The target is a DUF4286 domain-containing protein from Cyclobacteriaceae.

Target sequence: MIVYNITISVDRKIEGEFIRWMKDTYIPMVLNTGYFFDYRFLRLLNHPEEGEGVNFATQFYAETMEKMMGFENQQAHLVQEALEKRFQGEFVFFRSLLESVD

The binder is a 122-residue nanobody, numbered sequentially along its chain rather than by an antibody scheme.

Starting design: QWQLVESGGGLVQAGGSLRLSCTASGFFDNVLFMGWYRQTAGNEREWVAAILDSGRTYYADSVKGRFTISRDNAKNTVYLQMNSLKPEDTAVYYCAALLPPVSKGSGPYRYWGQGTPVTVSS

Structure prediction before any mutation:
């Protein structure tokens, strides 16, 4: 199992708008690609020094690396462009891949 | 600036072997992964194999057991050993590096090599 993790920091002034858009647009967009079978959308409680804003982790779960790489190859640029178009200049982000070890 | 240069492509008969190399000029140890993709005429690039900085390797189902990805960090080089080649493996093979995200947009998060053509004759 592979976890596609996106850590996003946004300005506190737009936190409500960001959460709403992530839930209503971004997360459904990624799930509708069919590459991931589940997600988690989490606020980071202990991450203030990474930026001045509010930090979130959005995690998408893929069954295999092949599914993860299929998303990255075919869909990730479209999803990234949508995020950048909606919130240009108002966020920073960090991507990581995690593998289950259990 | 990252530059990726592939080599080792060529013409080979079915059942044969080739070894592709990809040499990176720049930061090798700060990538999310390095890997290989391939593209046939008229189709999208498809992922073939990846190697993480930890040394863990991953393969597309179509190449598992036949292809082996490895790296030599001292040379900033990633290899793809391709065995038991099939005509379906005919493609232009591209090396790629997926960078870790940065706090500010730093351009494309994935860099491509120029590609090295592989032809597998029946």
């Amino acid at each position: 199992m592979i976890v596609y993790n996106i850590t996003i920091s946004v300005d506190r002034k737009i936190e409500g708008e960001f959460i709403r858009w992530m839930k209503d647009t971004y997360i459904p967009m990624v799930l509708n690609t069919g590459y991931f079978f589940d997600y988690r959308f989490l606020r980071l409680l202990n991450h203030p020094e990474e930026g001045e804003g509010v930090n979130f982790a959005t995690q998408f779960y893929a069954e295999t690396m092949e599914k993860m790489m299929g998303f990255e190859n075919q869909q990730a640029h479209l999803v990234q462009e949508a995020l950048e178009k909606r919130f240009q200049g108002e966020f920073v982000f960090f991507r990581s891949l995690l593998e289950s070890v259990d | 600036q990252w530059q990726l240069v592939e080599s080792g492509g060529g013409l080979v008969q079915a059942g044969g072997s080739l070894r592709l190399s990809c040499t990176a000029s720049g930061f090798f140890d700060n990538v999310l992964f390095m890997g290989w993709y391939r593209q046939t005429a008229g189709n999208e690039r498809e992922w073939v194999a990846a190697i993480l900085d930890s040394g863990r390797t991953y393969y597309a189902d179509s190449v598992k057991g036949r292809f082996t990805i490895s790296r030599d960090n001292a040379k900033n080089t990633v290899y793809l050993q391709m065995n038991s080649l099939k005509p379906e493996d005919t493609a232009v093979y591209y090396c790629a590096a997926l960078l870790p995200p940065v706090s500010k947009g730093s351009g494309p998060y994935r860099y491509w090599g120029q590609g090295t053509p592989v032809t597998v004759s029946s």

The site spans a helical stretch, including target M65, M69 and E72, and a strand running from target V92 to E99. Below, residues belong to the binder unless marked as the target's. All structures and binding outcomes are computed predictions, not measurements.

## Variant 1: Y58N

Problem: Could Y58N in CDR2 weaken the interaction?

Solution: Yes, it is predicted to weaken it greatly. Y58 rests against target M65 and E99 and hydrogen-bonds to the latter, whereas the variant cannot be placed reliably. Asparagine is probably too small to replace the ring.

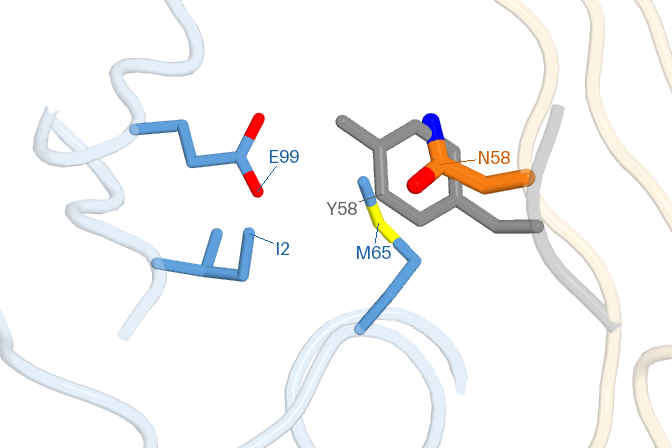
Y58N near target I2, M65 and E99, with the old side chain gray, the new one orange and target residues blue. In every panel, a dashed line is a polar contact in that particular model; the description keeps to bonds found in a majority of the models.

## Variant 2: S103G

Problem: Would S103G in CDR3 make the binder better?

Solution: Probably not; predicted binding looks unchanged. S103 only grazes target V92 and F93. Glycine gains a backbone hydrogen bond with target F93 without evident benefit, so serine stays.

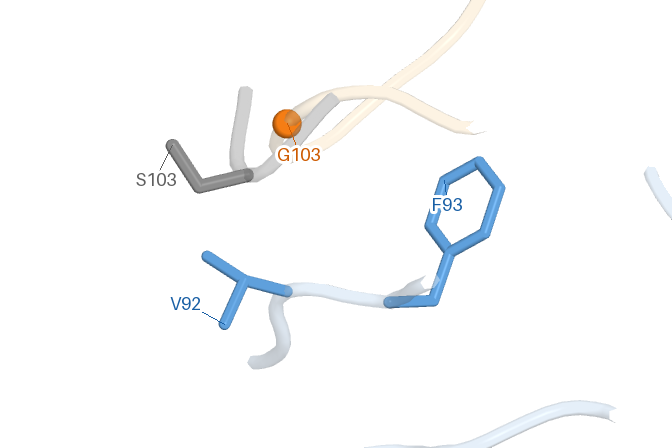
S103G beside target V92 and F93.

## Variant 3: R56W

Problem: How does R56W in CDR2 compare in affinity with the best design so far?

Solution: It is predicted to fall short. R56 forms a salt bridge with target E99, and with tryptophan no convincing binding arrangement emerges. The added bulk may be responsible, though this variant cannot separate that from the lost charge.

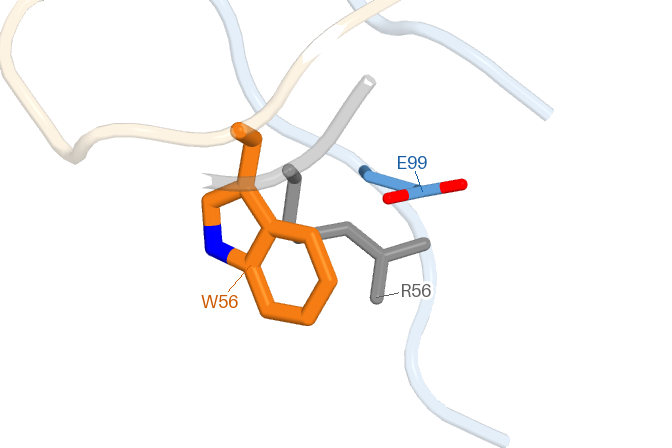
R56W beside target E99.

## Variant 4: Y58L

Problem: How should Y58L rank against the best design so far?

Solution: Far below it in predicted binding. The tyrosine's contacts with target M65 and E99 again give way to an uncertain placement. Hydrophobicity alone seems insufficient, as leucine lacks the ring's reach and flat face.

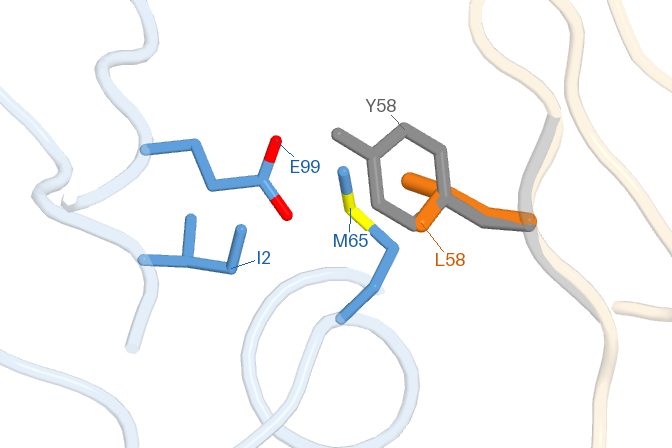
Y58L laid onto the earlier design's pose, near target I2, M65 and E99.

## Variant 5: Y58E and S103W

Problem: If I introduce Y58E and S103W, does binding go down?

Solution: Yes, predicted binding drops sharply, and the complex has no dependable geometry. Glutamate removes the ring beside target M65 and may repel target E99, while tryptophan may crowd the strand that S103 only grazes. Neither mutation can be blamed alone.

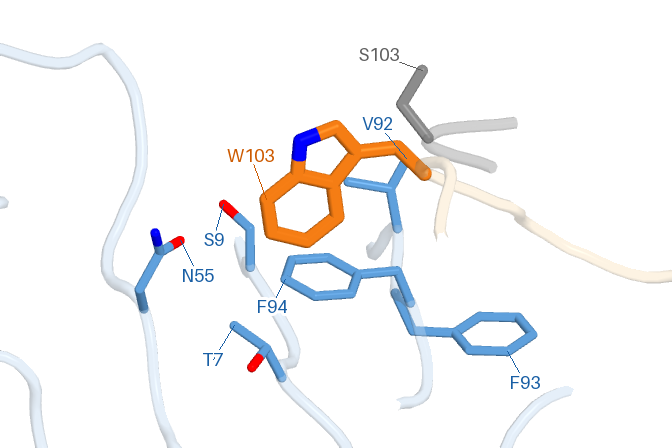
S103W among target T7, S9, N55, V92, F93 and F94.

## Variant 6: P101Y

Problem: Could P101Y in CDR3 weaken the interaction?

Solution: Unlikely; it is predicted to strengthen it. P101 lies against target F94 and R95, whereas tyrosine only brushes target F93 and F94. The gains appear elsewhere: L32 meets target R95, the L99 backbone hydrogen-bonds to that arginine, and P100 settles against target F94. Removing proline may let the loop fit the strand better. P101Y is carried forward.

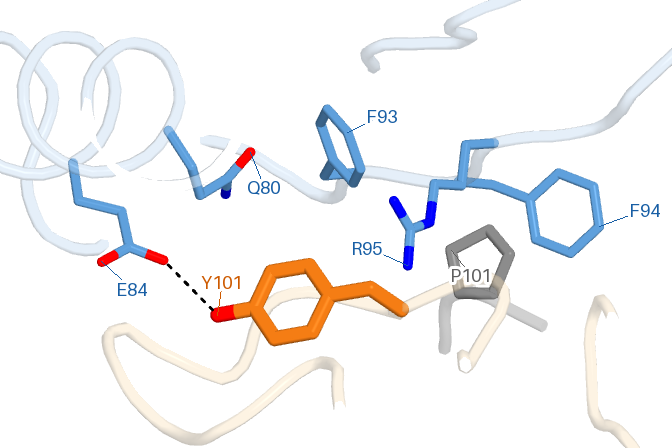
P101Y near target Q80, E84, F93, F94 and R95.

## Variant 7: L32N and Y109E

Problem: Would L32N in CDR1 with Y109E in CDR3 make the binder better?

Solution: Probably not; predicted binding looks worse. L32 covers target R95, S96 and L97, while asparagine holds no lasting contact. Y109 touches target A76, H77, Q80 and R95; glutamate forms a salt bridge with target R95 but sits near the like charge of target E72. Backbone hydrogen bonds from P100 and V102 to the strand also vanish. The new charge pair apparently cannot repay the combined losses.

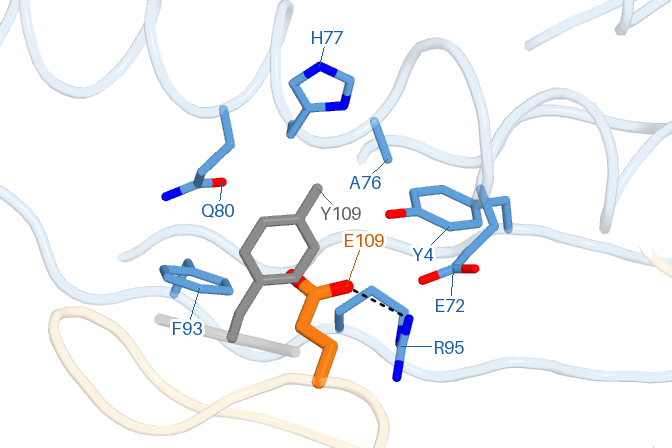
Y109E near target E72, A76, H77, Q80 and R95.

## Variant 8: Y58E and L99G

Problem: How does Y58E with L99G in CDR3 compare with the best design so far?

Solution: Its predicted affinity falls short. E58 still touches target M65 but loses the hydrogen bond to target E99, and framework Y37 and D61 lose theirs to target E72 and E66. G99 keeps the backbone bond to target R95. The contacts point toward Y58E, although glycine's flexibility could contribute.

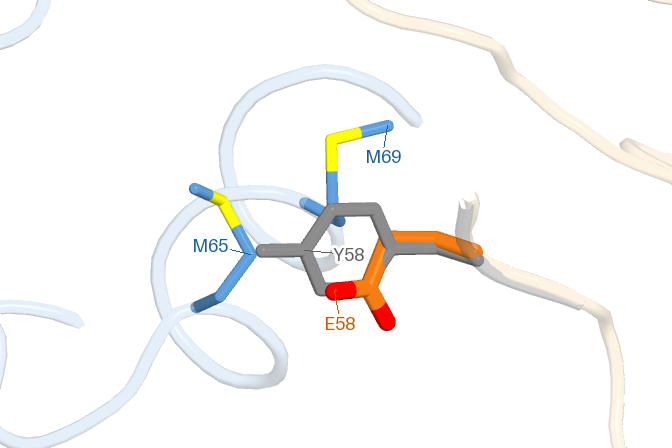
Y58E near target M65 and M69, with the old binder laid onto the new pose.

## Variant 9: R56N

Problem: How should R56N rank against the best design so far?

Solution: About level in predicted binding, so it is not kept. The salt bridge with target E99 dwindles to a glancing contact, suggesting that this charge pair contributes little.

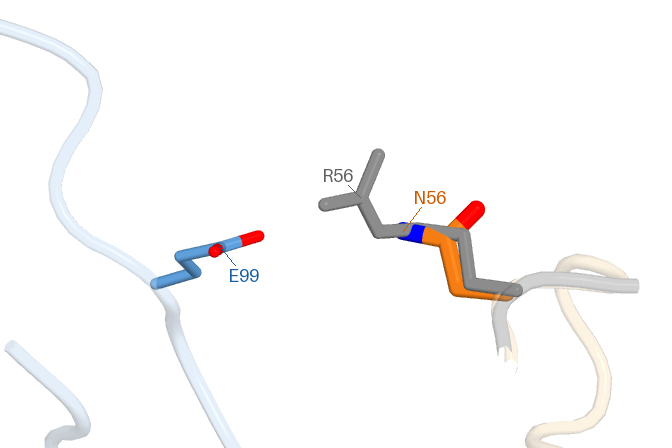
R56N beside target E99.

## Variant 10: R56H

Problem: If I introduce R56H, does binding go down?

Solution: No, it is predicted to hold steady. Histidine gives up the salt bridge with target E99 and makes no stable contact. The earlier tryptophan result may therefore reflect bulk, although it came before P101Y. R56 stays.

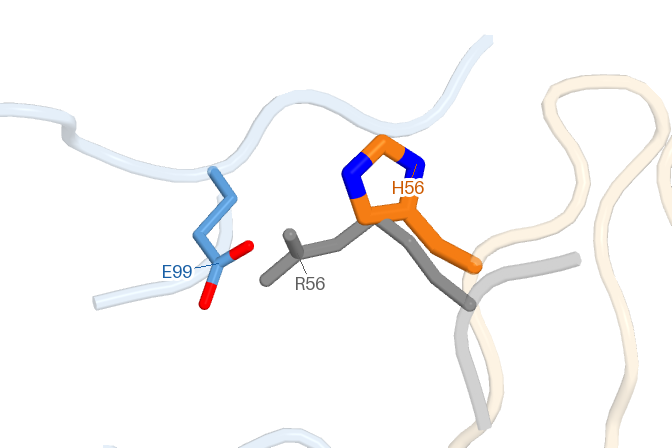
R56H beside target E99.

## Variant 11: Y58W and G105R

Problem: Could Y58W with G105R in CDR3 weaken the interaction?

Solution: Unlikely; it is expected to stay similar. Tryptophan keeps the packing against target M65 without the hydrogen bond to target E99. G105 skims target E84, and arginine finds no steady partner. A large aromatic ring at position 58 thus seems more important than the hydroxyl, though the paired mutations leave some doubt. Neither is kept.

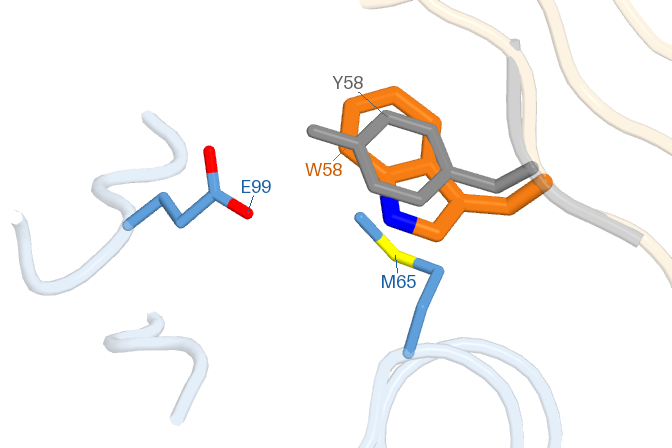
Y58W beside target M65 and E99.

## Variant 12: S103V

Problem: Would S103V make the binder better?

Solution: Probably not; modelled binding looks unchanged. Valine sits against target F91, which serine hardly reaches, but this contact may be too peripheral to matter. Serine stays.

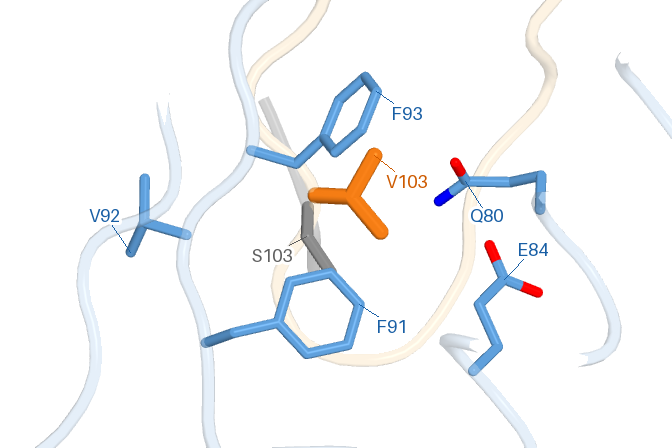
S103V near target Q80, E84, F91, V92 and F93.

## Variant 13: L99D

Problem: How does L99D compare with the best design so far?

Solution: It matches it closely in predicted affinity and is not kept. Both residues bond to target R95 through the backbone, which probably explains why such different side chains are tolerated.

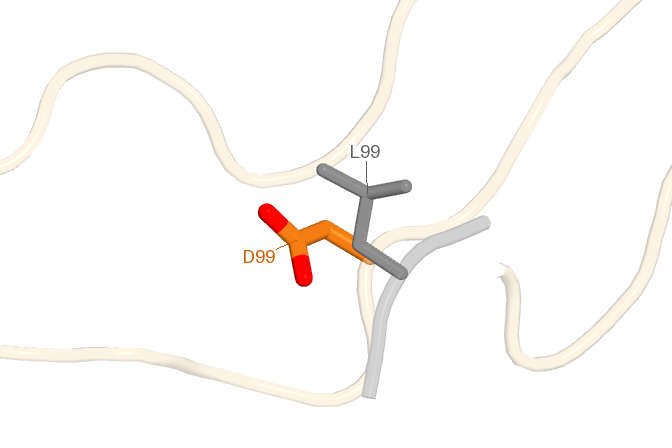
L99D, with no target residue close enough to be drawn.

## Variant 14: S103G

Problem: With Y101 now present, how should S103G rank against the best design so far?

Solution: Level with it in predicted binding. Serine and glycine both merely brush target F91, and a new contact between Y101 and target V92 brings no clear gain. Serine stays.

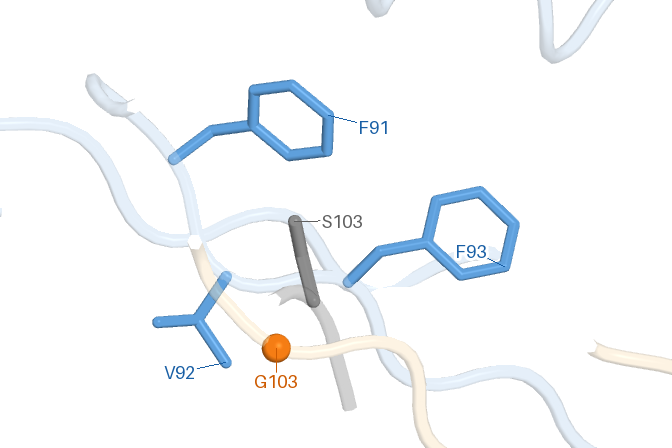
S103G near target F91, V92 and F93.

## Variant 15: L98S and P100S

Problem: If I introduce L98S and P100S in CDR3, does binding go down?

Solution: No, predicted binding goes up. L98 presses a nonpolar side chain against target E72, whereas serine hydrogen-bonds to both target E72 and R95. S100 preserves proline's contact with target F94 and its backbone bond to target R95. F33 also gains contact with target E72, and A50 with target M69. A small polar residue plausibly suits this charged spot, but neither mutation is tested alone. Both are carried forward.

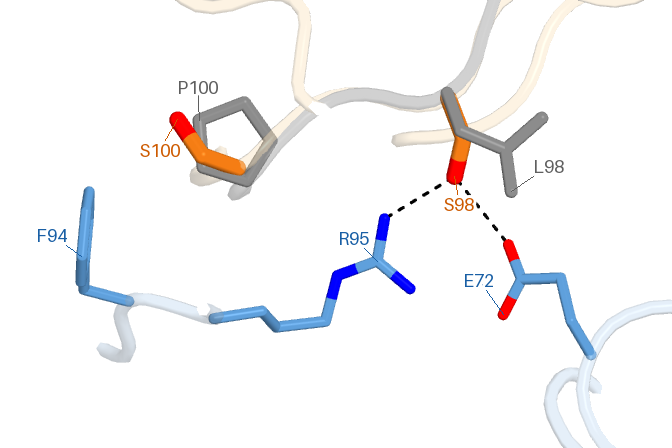
L98S and P100S near target E72, F94 and R95.

## Variant 16: F33M and L99P

Problem: Could F33M in CDR1 with L99P weaken the interaction?

Solution: Yes, it is predicted to weaken it. Methionine keeps the contacts of F33 with target M69 and E72 and adds target L97, while proline retains the backbone bond to target R95. However, S98 loses its bond to target R95, A50 leaves target M69, and D61 loses its bond to target E66. Either losing the ring or stiffening the loop could disturb the fit.

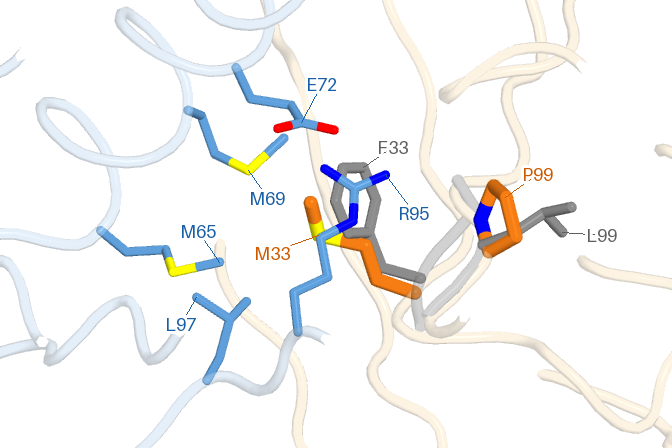
F33M and L99P near target M65, M69, E72, R95 and L97.

## The resulting design

The best design overall is variant 15, carrying L98S, P100S and P101Y. Its predicted binding is far better than that of the starting design, with moderate confidence in the modelled interface.

Final sequence: QWQLVESGGGLVQAGGSLRLSCTASGFFDNVLFMGWYRQTAGNEREWVAAILDSGRTYYADSVKGRFTISRDNAKNTVYLQMNSLKPEDTAVYYCAASLSYVSKGSGPYRYWGQGTPVTVSS

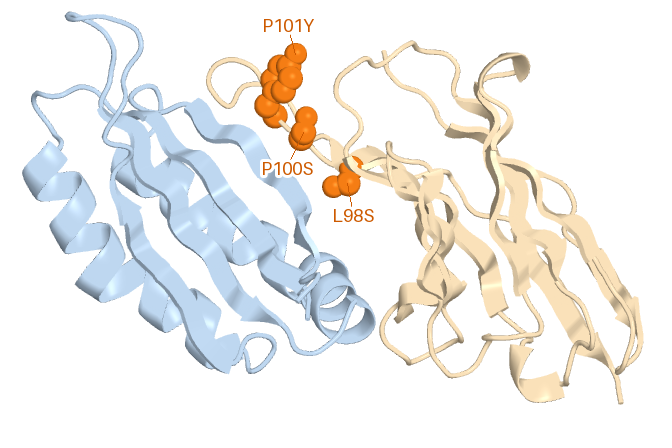
The final complex, with the target pale blue, the binder pale orange and side chains that differ from the start as orange spheres.

## What this target wants

The predictions favor a large aromatic residue at position 58 against target M65, with W47, F33 and A50 covering target M69. They also favor a CDR3 that follows the target strand, with backbone hydrogen bonds from positions 99 and 100 to target R95. Tyrosine is preferred to proline at 101, as is the serine pair at 98 and 100, in which S98 links target E72 and R95. L32 and Y109 are best kept for their packing around target R95.

Position 56 tolerates asparagine or histidine, 99 tolerates aspartate, and 103 tolerates glycine or valine, all without predicted gain. The predictions disfavor asparagine or leucine at 58, both combinations containing Y58E, tryptophan at 56, L32N with Y109E, and F33M with L99P.